The target was the Restriction system protein Mrr-like N-terminal domain-containing protein, a bacterial protein whose sequence here may be one domain of a longer chain.

Target sequence: MYPAYEEIQKPFLKEIIRRGGRTRPSDRNENGLSMYDALADYFNLSKEAREMTIYENGKARFKWHNMVRWVRNDCRKNGYLVSPSRHGIWEISEYGKRICK

Starting binder, an antibody Fv with a heavy chain (HC) and a light chain (LC): VH: EVQLVESGGALVQPGRSLRLSCAASGFSLSDRWTHWVRQAPGKGLEWVSGIFIIIDETGYADSVKGRFTISRDNAKNSLYLQVNSLRAEDTALYYCVKMVVRYPPDLDYPEYENYWGQGTLVTVSS VL: DIVMTQFPLSLPVTPGEPASISCRSSQSLDDPDDLIELDWYLQKPGQSPQLLIYLVSYRASGVPDRFSGSGSGTDFTLKISRVEAEDVGVYYCMQDEDFTTFGQGTRLEIK

Here is the predicted structure of the unmutated complex.
Amino acid sequence: MYPAYEEIQKPFLKEIIRRGGRTRPSDRNENGLSMYDALADYFNLSKEAREMTIYENGKARFKWHNMVRWVRNDCRKNGYLVSPSRHGIWEISEYGKRICK
Amino acid sequence: EVQLVESGGALVQPGRSLRLSCAASGFSLSDRWTHWVRQAPGKGLEWVSGIFIIIDETGYADSVKGRFTISRDNAKNSLYLQVNSLRAEDTALYYCVKMVVRYPPDLDYPEYENYWGQGTLVTVSS
Amino acid sequence: DIVMTQFPLSLPVTPGEPASISCRSSQSLDDPDDLIELDWYLQKPGQSPQLLIYLVSYRASGVPDRFSGSGSGTDFTLKISRVEAEDVGVYYCMQDEDFTTFGQGTRLEIK
């Protein structure tokens, strides 16, 4: 079972903060985890949930990865991430840091 | 009911100034980007300026930088565009536009909607 | 600024036939780990624009499933599987990755 989109937002931003405020999604934290895996662990996703595949814009993708990409995009539009961003870099804004307190 | 209403457009001579207004009802303007988009008669859409009130950020198209200023009045839930040094090419219908994101319980992804006003006409003619 | 180029600019279509509209960006909108901020709007005669497709391929609320979007990188396509009379108007693509810019529009007409 997946968390609601609203539930992912703060853990998503906090993980970026733990990484020093910017990360590539594939960068590994101190536990060796990508952004997708760190959040999957945070929500205790089952193997089935992590491996569920969807078809998006002609490409097969894990549903969980796509959900995290939606959260990233919404955070960007809410001003919680730096925008425009450097290609492939997820960076928290000063406003994003404030809402995580 | 969600509504955006633009006003302040007029017929003016080149070099003059106007203040365009966008009043919102049914939602807050402050929590996402809100934009001014214009359309010259018989032409396509052109983004002019945007503001994200809560983070105090603004943007302008190159064609209007230094001449146009976007601003807000949170108490009136209103957005303004001060349009100075008007030129003939600024003749257009000016729209106020807001994007809204929803999370319907029956969808696996967020749903986008946007709202456009009816527009306010600026005509710059000698 | 990212320049958005549409083609064709004029598209006469026989009712019931498919239609395809292309949009090209001056630089890639693609990111393997990010959603692509490419939207499609329809402006029917005498009306304000309305959102049809957002993030390349997602239909806005109330938009019929005969409309579909696709693409990546610099090349994006809006397809109408079977054109109806109410589909007449001007179609715009729009990028929202680096501020906002519109394509110049494609006028769809019944011939």

No laboratory binding measurements stand behind this account; every structure, contact and effect in it was predicted. Residues were numbered sequentially along each chain shown, so antibody positions do not follow a standard scheme.

The modelled site was mostly helical, with contributions from strands and loops. It was rich in positive charge, with Arg61, Lys63, Arg69, Arg72, Arg76 and Lys77, and it also offered the exposed aromatic surface of Trp70. Asn66, Asn73 and Asp74 lay among these residues, while Tyr5, Ser83, His87, Trp90 and Tyr95 were spread around them. In the starting design, HC Tyr109, Pro110 and Tyr112 and LC Leu35, Tyr54, Leu55 and Tyr58 all packed against target Trp70. Acidic side chains faced the basic ones: HC Asp108 paired with target Lys63, LC Asp34 with Arg72, LC Glu37 with Arg76 and Lys77, and LC Asp96 with Lys77. On the heavy chain, Arg32 paired with target Asp74, and Ile54 and Ile55 rested on Tyr95.

The mutation HC Leu107 to Asn lay in CDR-H3, where the leucine had no lasting contact with the target. Relative to the starting design, the change was computed to be strongly favorable, and it was carried forward. Asn107 only grazed target Tyr2, Pro3, Ala4, Tyr5 and Lys63. Elsewhere, LC Tyr58 gained a hydrogen bond to target Asn66, but the salt bridge between HC Asp108 and target Lys63 was lost. These contacts do not account for so large an effect; a polar side chain may simply have suited this loosely engaged position better than a greasy one.

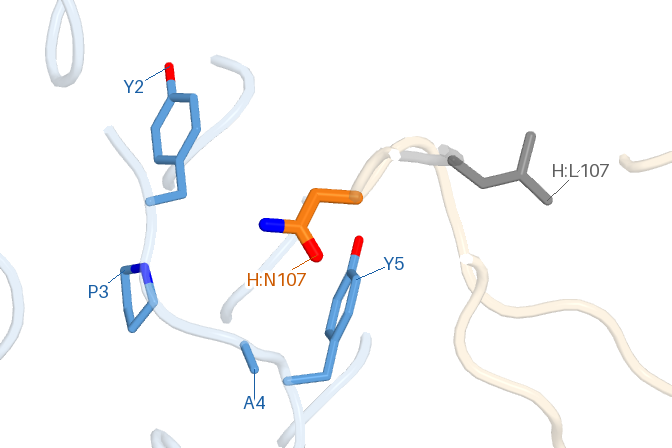
HC Leu107 to Asn, with the old side chain in gray, the new one in orange and target Tyr2, Pro3, Ala4 and Tyr5 in blue. In every panel, a dashed line is a polar contact in that particular model; the description keeps to bonds found in a majority of the models.

A second CDR-H3 candidate, built on the Asn107 design, carried HC Met99 to Glu. Met99 had made no steady contact with the target. The substitution was computed to be favorable, by a plain margin, and Glu99 joined Asn107 in the best design so far. The new side chain formed a salt bridge with target Lys77, which probably explains at least part of the gain, since opposite charges attract. Other contacts changed as well: the HC Asp108 salt bridge with target Lys63 returned, HC Tyr109 packed on Asn66, and HC Tyr103 gained a hydrogen bond to Asn78.

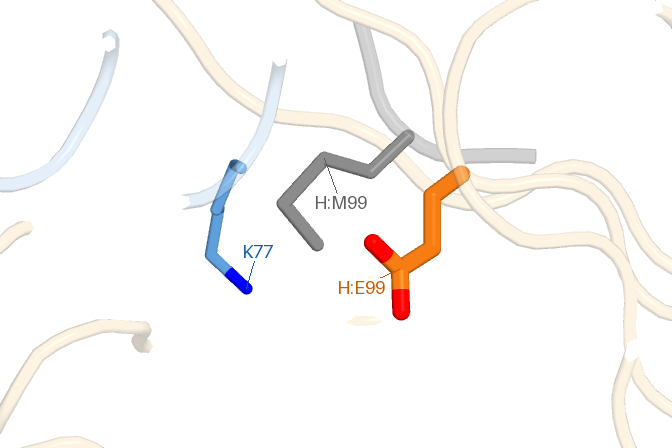
HC Met99 to Glu, shown with target Lys77.

In CDR-H2, HC Glu57 sat at the edge of the interface, only brushing target Ser83. The mutation HC Glu57 to Lys reversed its charge. The effect was computed to be close to neutral, neither favorable nor unfavorable to any clear degree, and Glu57 was retained. Lys57 formed a hydrogen bond to the backbone of target Ser83. That extra contact brought no visible benefit, perhaps because a single polar contact at the edge adds little.

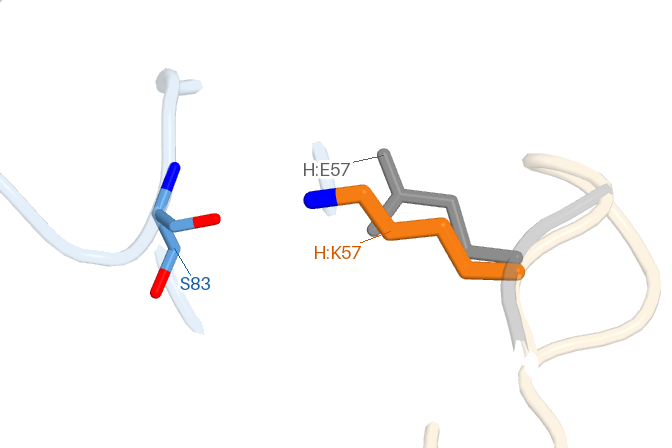
HC Glu57 to Lys, shown with target Ser83.

HC Tyr109, in CDR-H3, packed on target Asn66, Met67 and Trp70 and made a hydrogen bond to Asn66. The candidate tested here replaced it with proline, HC Tyr109 to Pro. This was computed to be unfavorable, and Tyr109 stayed. Pro109 still packed on target Trp70 and also met Tyr5, but it lost both Asn66 and Met67. The HC Asp108 salt bridge with Lys63 disappeared too. A small side chain without a hydroxyl group could not replace tyrosine's broad, partly polar surface, which is the likely reason for the loss.

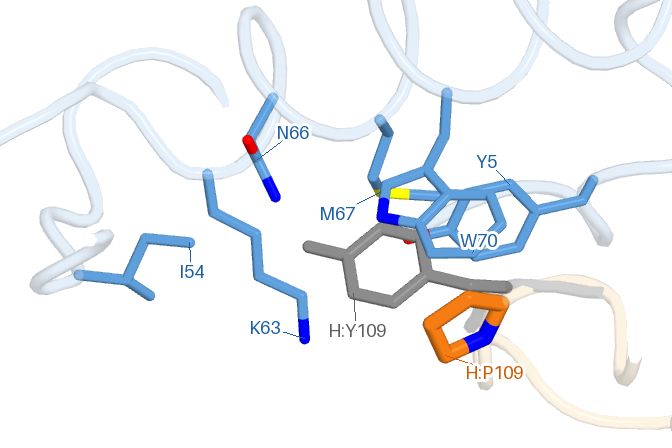
HC Tyr109 to Pro, shown with target Tyr5, Lys63, Asn66, Met67 and Trp70.

Another CDR-H3 tyrosine, HC Tyr103, packed on target Tyr5 and Asp74 and hydrogen-bonded to Asp74 and Asn78. The mutation was HC Tyr103 to Gln, which kept a polar group but removed the aromatic ring. The model again gave an unfavorable result, so the tyrosine was kept. Gln103 made only slight contact with target Tyr5 and Glu6, and both hydrogen bonds were gone. Polarity alone apparently did not compensate for the missing aromatic side chain.

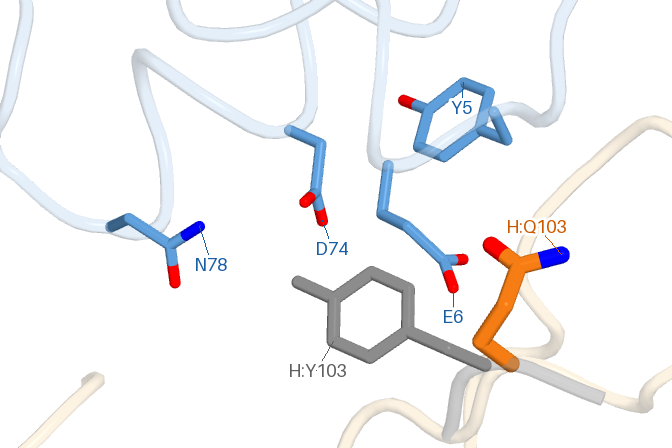
HC Tyr103 to Gln, shown with target Tyr5, Glu6, Asp74 and Asn78.

On the light chain, Asp34 in CDR-L1 formed a salt bridge with target Arg72 and packed on it. It also hydrogen-bonded to Trp90, and its backbone hydrogen-bonded to Arg69. The candidate carried LC Asp34 to Trp, exchanging a small acid for a large aromatic. It was computed to be unfavorable, and the best design so far did not change. Trp34 packed on target Arg72, Ser85 and Trp90, so it was well supplied with neighbors. It had no negative charge to offer Arg72, however, and that loss probably outweighed the added packing.

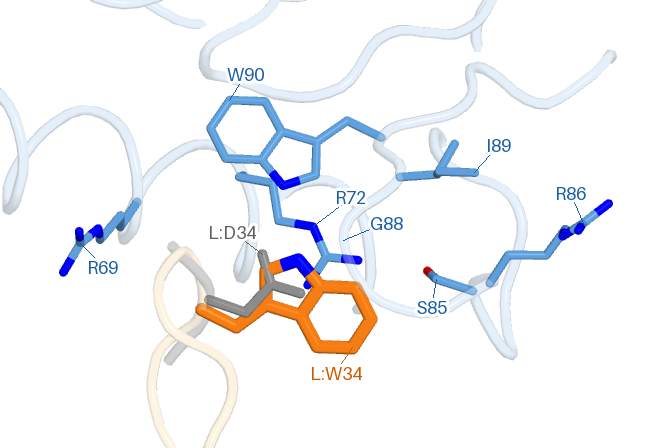
LC Asp34 to Trp, shown with target Arg69, Arg72, Ser85 and Trp90.

HC Tyr112, in CDR-H3, packed on target Trp70 and Lys77 and hydrogen-bonded to Asn73 and Asp74. The mutation HC Tyr112 to Met replaced it with a flexible hydrophobic residue. An unfavorable effect was computed, and Tyr112 remained in place. Met112 packed on Lys77 only, with the contact to Trp70 and both hydrogen bonds lost. The likely reason is that methionine offered neither an aromatic ring nor a hydroxyl group.

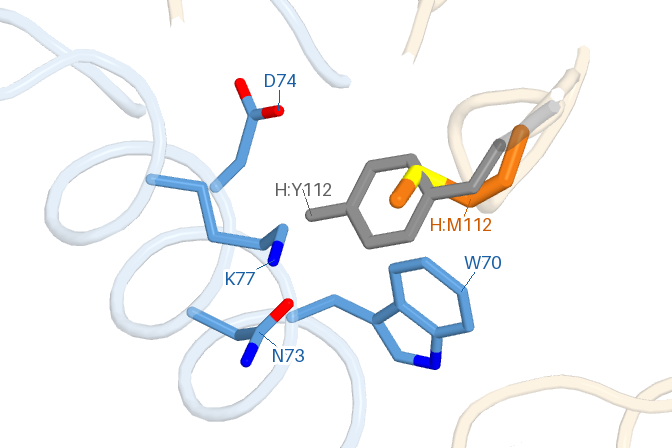
HC Tyr112 to Met, shown with target Trp70, Asn73, Asp74 and Lys77.

The same tyrosine, with the same contacts to Trp70, Lys77, Asn73 and Asp74, was then changed to an acid, HC Tyr112 to Glu. This mutation was computed to be strongly unfavorable and was not adopted. Glu112 made no steady contact with the target, and the whole binder settled in a shifted position. HC Arg32 lost its salt bridge with target Asp74, and HC Tyr103 lost its hydrogen bond to Asn78. A charged side chain was probably a poor substitute for an aromatic one beside Trp70, despite the nearby Lys77.

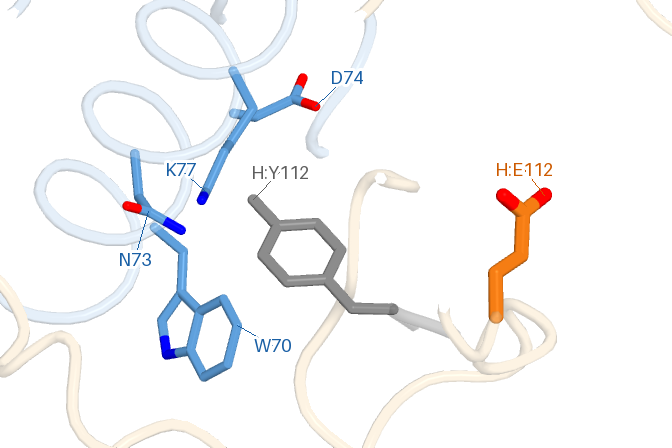
HC Tyr112 to Glu, shown with target Trp70, Asn73, Asp74 and Lys77.

Position 57 of CDR-H2 was revisited with HC Glu57 to Tyr. As before, the glutamate being replaced only brushed target Ser83. The tyrosine was computed to be strongly unfavorable, and Glu57 was kept. Tyr57 touched Ser83 as lightly as glutamate had, so the local contact does not explain the result. The visible differences lay elsewhere: HC Tyr109 lost its hydrogen bond to target Asn66 and its packing on Asn66 and Met67. How a change at position 57 would cause this is not evident from the contacts.

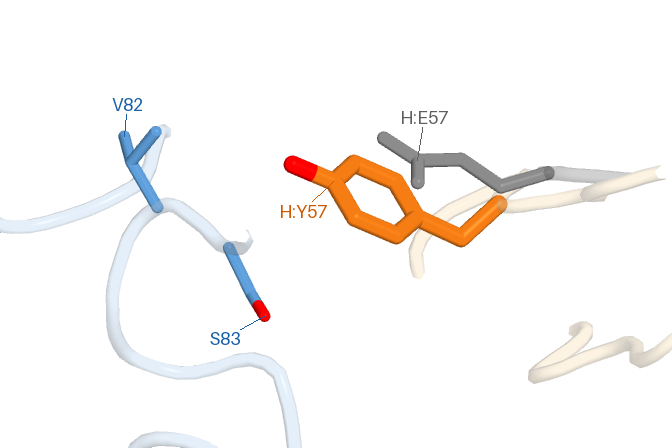
HC Glu57 to Tyr, shown with target Val82 and Ser83.

HC Tyr112 to Phe was a narrower change, removing only the hydroxyl group from a residue that packed on target Trp70 and Lys77 and hydrogen-bonded to Asn73 and Asp74. It was nonetheless computed to be strongly unfavorable, and the tyrosine stayed. Phe112 kept its packing on both Trp70 and Lys77 but lost the two hydrogen bonds, which suggests that the hydroxyl group mattered. The contacts do not show why phenylalanine fared worse than methionine.

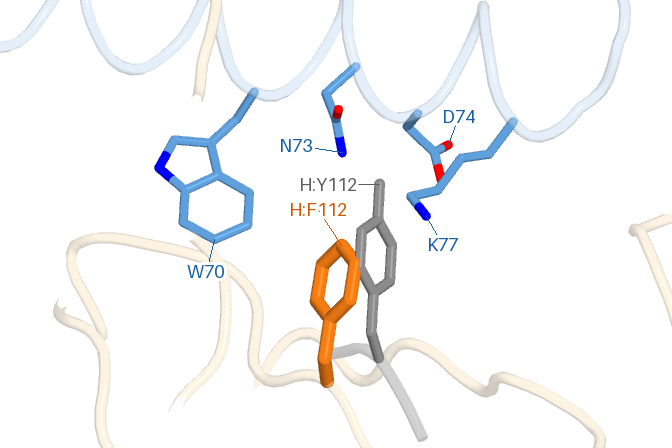
HC Tyr112 to Phe, shown with target Trp70, Asn73, Asp74 and Lys77.

In CDR-L2, LC Leu55 packed on target Trp70. The candidate LC Leu55 to Pro exchanged one nonpolar residue for another. The computed effect was unfavorable, and Leu55 was retained. Pro55 still packed on Trp70, and HC Tyr112 even gained packing on Asp74. The contact pattern therefore offers no clear explanation, although proline's smaller side chain may have filled the space less well.

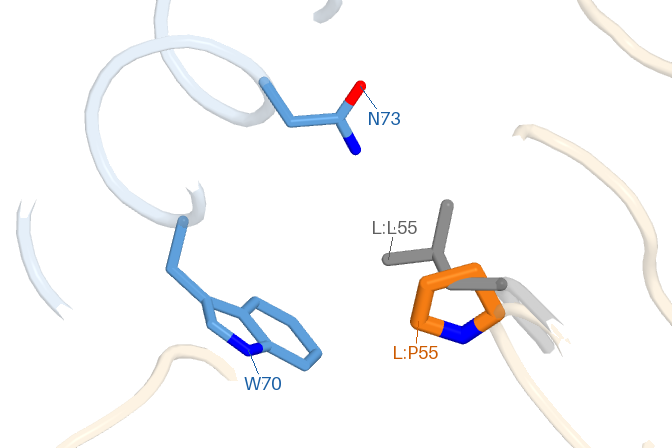
LC Leu55 to Pro, shown with target Trp70 and Asn73.

A further mutation at the CDR-L1 acid, LC Asp34 to Lys, reversed the charge of a residue that formed a salt bridge with target Arg72, hydrogen-bonded to Trp90 and made a backbone hydrogen bond to Arg69. It too was computed to be unfavorable, and the aspartate was kept. Lys34 preserved the backbone hydrogen bond and gained another to Ser85, but its positive charge now lay close to that of Arg72. Repulsion between like charges is the likely cause.

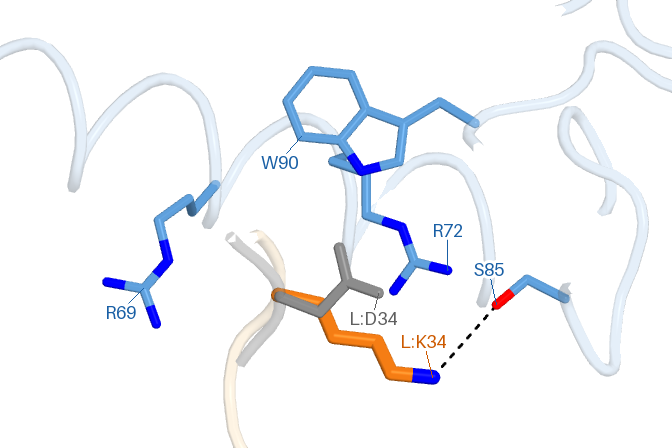
LC Asp34 to Lys, shown with target Arg69, Arg72, Ser85 and Trp90.

Beside it in CDR-L1, LC Leu35 packed on target Arg69, Trp70 and Asn73. The mutation LC Leu35 to Phe enlarged this hydrophobic side chain. The result was computed to be unfavorable, leaving Leu35 in the best design so far. Phe35 packed on the same three residues, but HC Tyr109 lost its packing on Asn66 and LC Tyr58 exchanged its hydrogen bond to Asn66 for one to Glu56. The bulkier ring may have disturbed its surroundings.

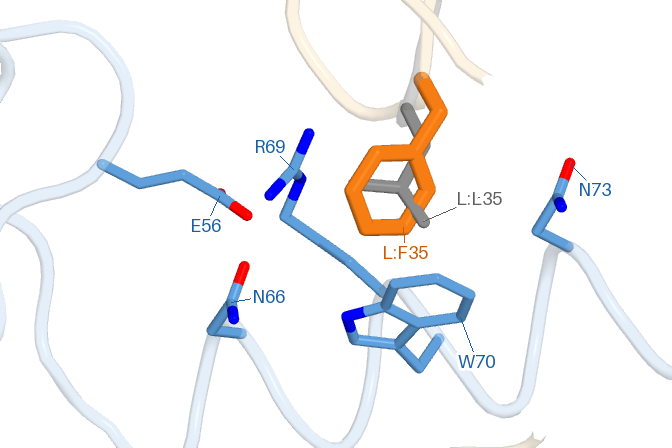
LC Leu35 to Phe, shown with target Glu56, Asn66, Arg69, Trp70 and Asn73.

HC Ile54, in CDR-H2, packed on target Tyr95. The candidate replaced it with a more polar ring, HC Ile54 to His. This was computed to be strongly unfavorable, and isoleucine was kept. His54 still packed on Tyr95, but HC Ile55 lost its packing on Gly79 and HC Tyr103 lost its hydrogen bond to Asn78. Histidine's greater polarity may have suited this hydrophobic contact poorly, though the surviving contact leaves the size of the effect unexplained.

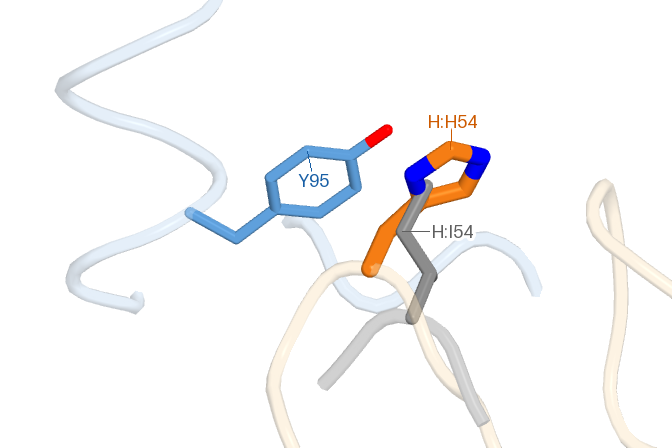
HC Ile54 to His, shown with target Tyr95.

At LC Leu35, which packed on target Arg69, Trp70 and Asn73, a polar replacement was also examined, LC Leu35 to Gln. The model computed it to be strongly unfavorable, and leucine remained. Gln35 packed only on Asn73, losing Arg69 and Trp70, while HC Tyr109 lost its contacts with Asn66 and Met67. A polar side chain was probably a poor match for the face of Trp70.

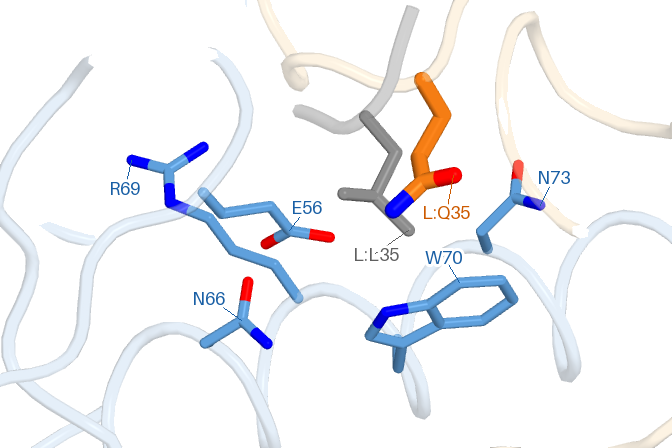
LC Leu35 to Gln, shown with target Glu56, Asn66, Arg69, Trp70 and Asn73.

HC Glu57 to Gly removed the CDR-H2 side chain that had brushed target Ser83. The change was computed to be strongly unfavorable, and Glu57 was retained. Gly57 made no steady contact with the target, and HC Tyr109 again lost its contacts with Asn66 and Met67. Losing so slight a contact at Ser83 hardly accounts for the result; glycine's added backbone flexibility is one possible factor.

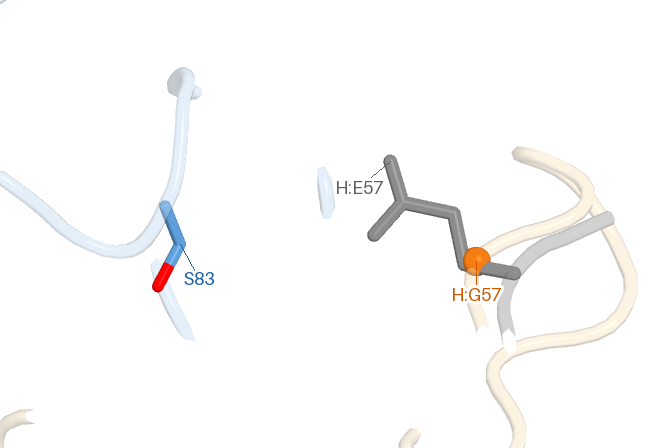
HC Glu57 to Gly, shown with target Ser83.

The best design overall therefore combined two heavy-chain mutations, Leu107 to Asn and Met99 to Glu, and was computed to be strongly favorable relative to the starting design.

Final binder: VH: EVQLVESGGALVQPGRSLRLSCAASGFSLSDRWTHWVRQAPGKGLEWVSGIFIIIDETGYADSVKGRFTISRDNAKNSLYLQVNSLRAEDTALYYCVKEVVRYPPDNDYPEYENYWGQGTLVTVSS VL: DIVMTQFPLSLPVTPGEPASISCRSSQSLDDPDDLIELDWYLQKPGQSPQLLIYLVSYRASGVPDRFSGSGSGTDFTLKISRVEAEDVGVYYCMQDEDFTTFGQGTRLEIK

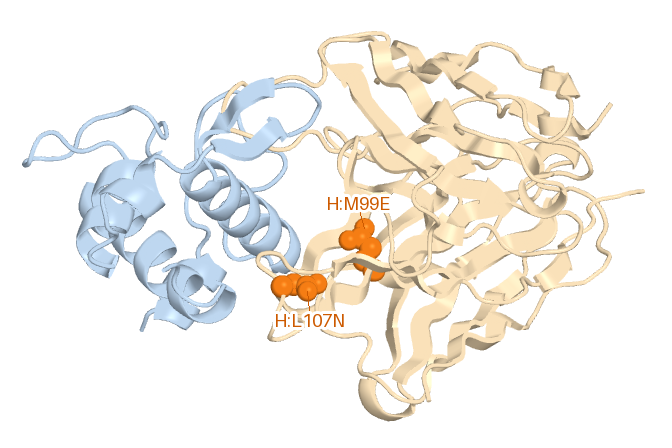
The whole final complex, with the target in pale blue, the binder in pale orange and the side chains that differ from the start as orange spheres.

Taken together, the predictions favored a binder that surrounded target Trp70 with aromatic and hydrophobic side chains and met the neighboring basic residues with acids. HC Tyr112 was the most thoroughly examined of these positions. Methionine, glutamate and phenylalanine were all unfavorable there, which supports a side chain that is both aromatic and able to hydrogen-bond near Asn73 and Asp74. HC Tyr109 and Tyr103 pointed the same way, although each was tested with only one replacement. LC Leu35 favored a hydrophobic residue of moderate size, since phenylalanine was unfavorable and glutamine more strongly so. LC Leu55 and HC Ile54 were also best left alone, for reasons the contacts only partly reveal.

Charge placement mattered as well. Opposite target Arg72, LC Asp34 was preferred over both tryptophan and lysine, so the predictions favored keeping an acid there. Opposite Lys77, HC Glu99 was favorable, in line with a new salt bridge. The larger gain from HC Asn107 showed that a position with little direct contact can still matter, but its cause remained uncertain. HC position 57 carried a similar warning: glutamate and lysine were about equal, whereas tyrosine and glycine were strongly unfavorable, so light contact did not mean freedom to mutate. For this target, the predictions advised against positive charge beside Arg72, polar replacements for the hydrophobic residue facing Trp70, and loss of the tyrosines in CDR-H3.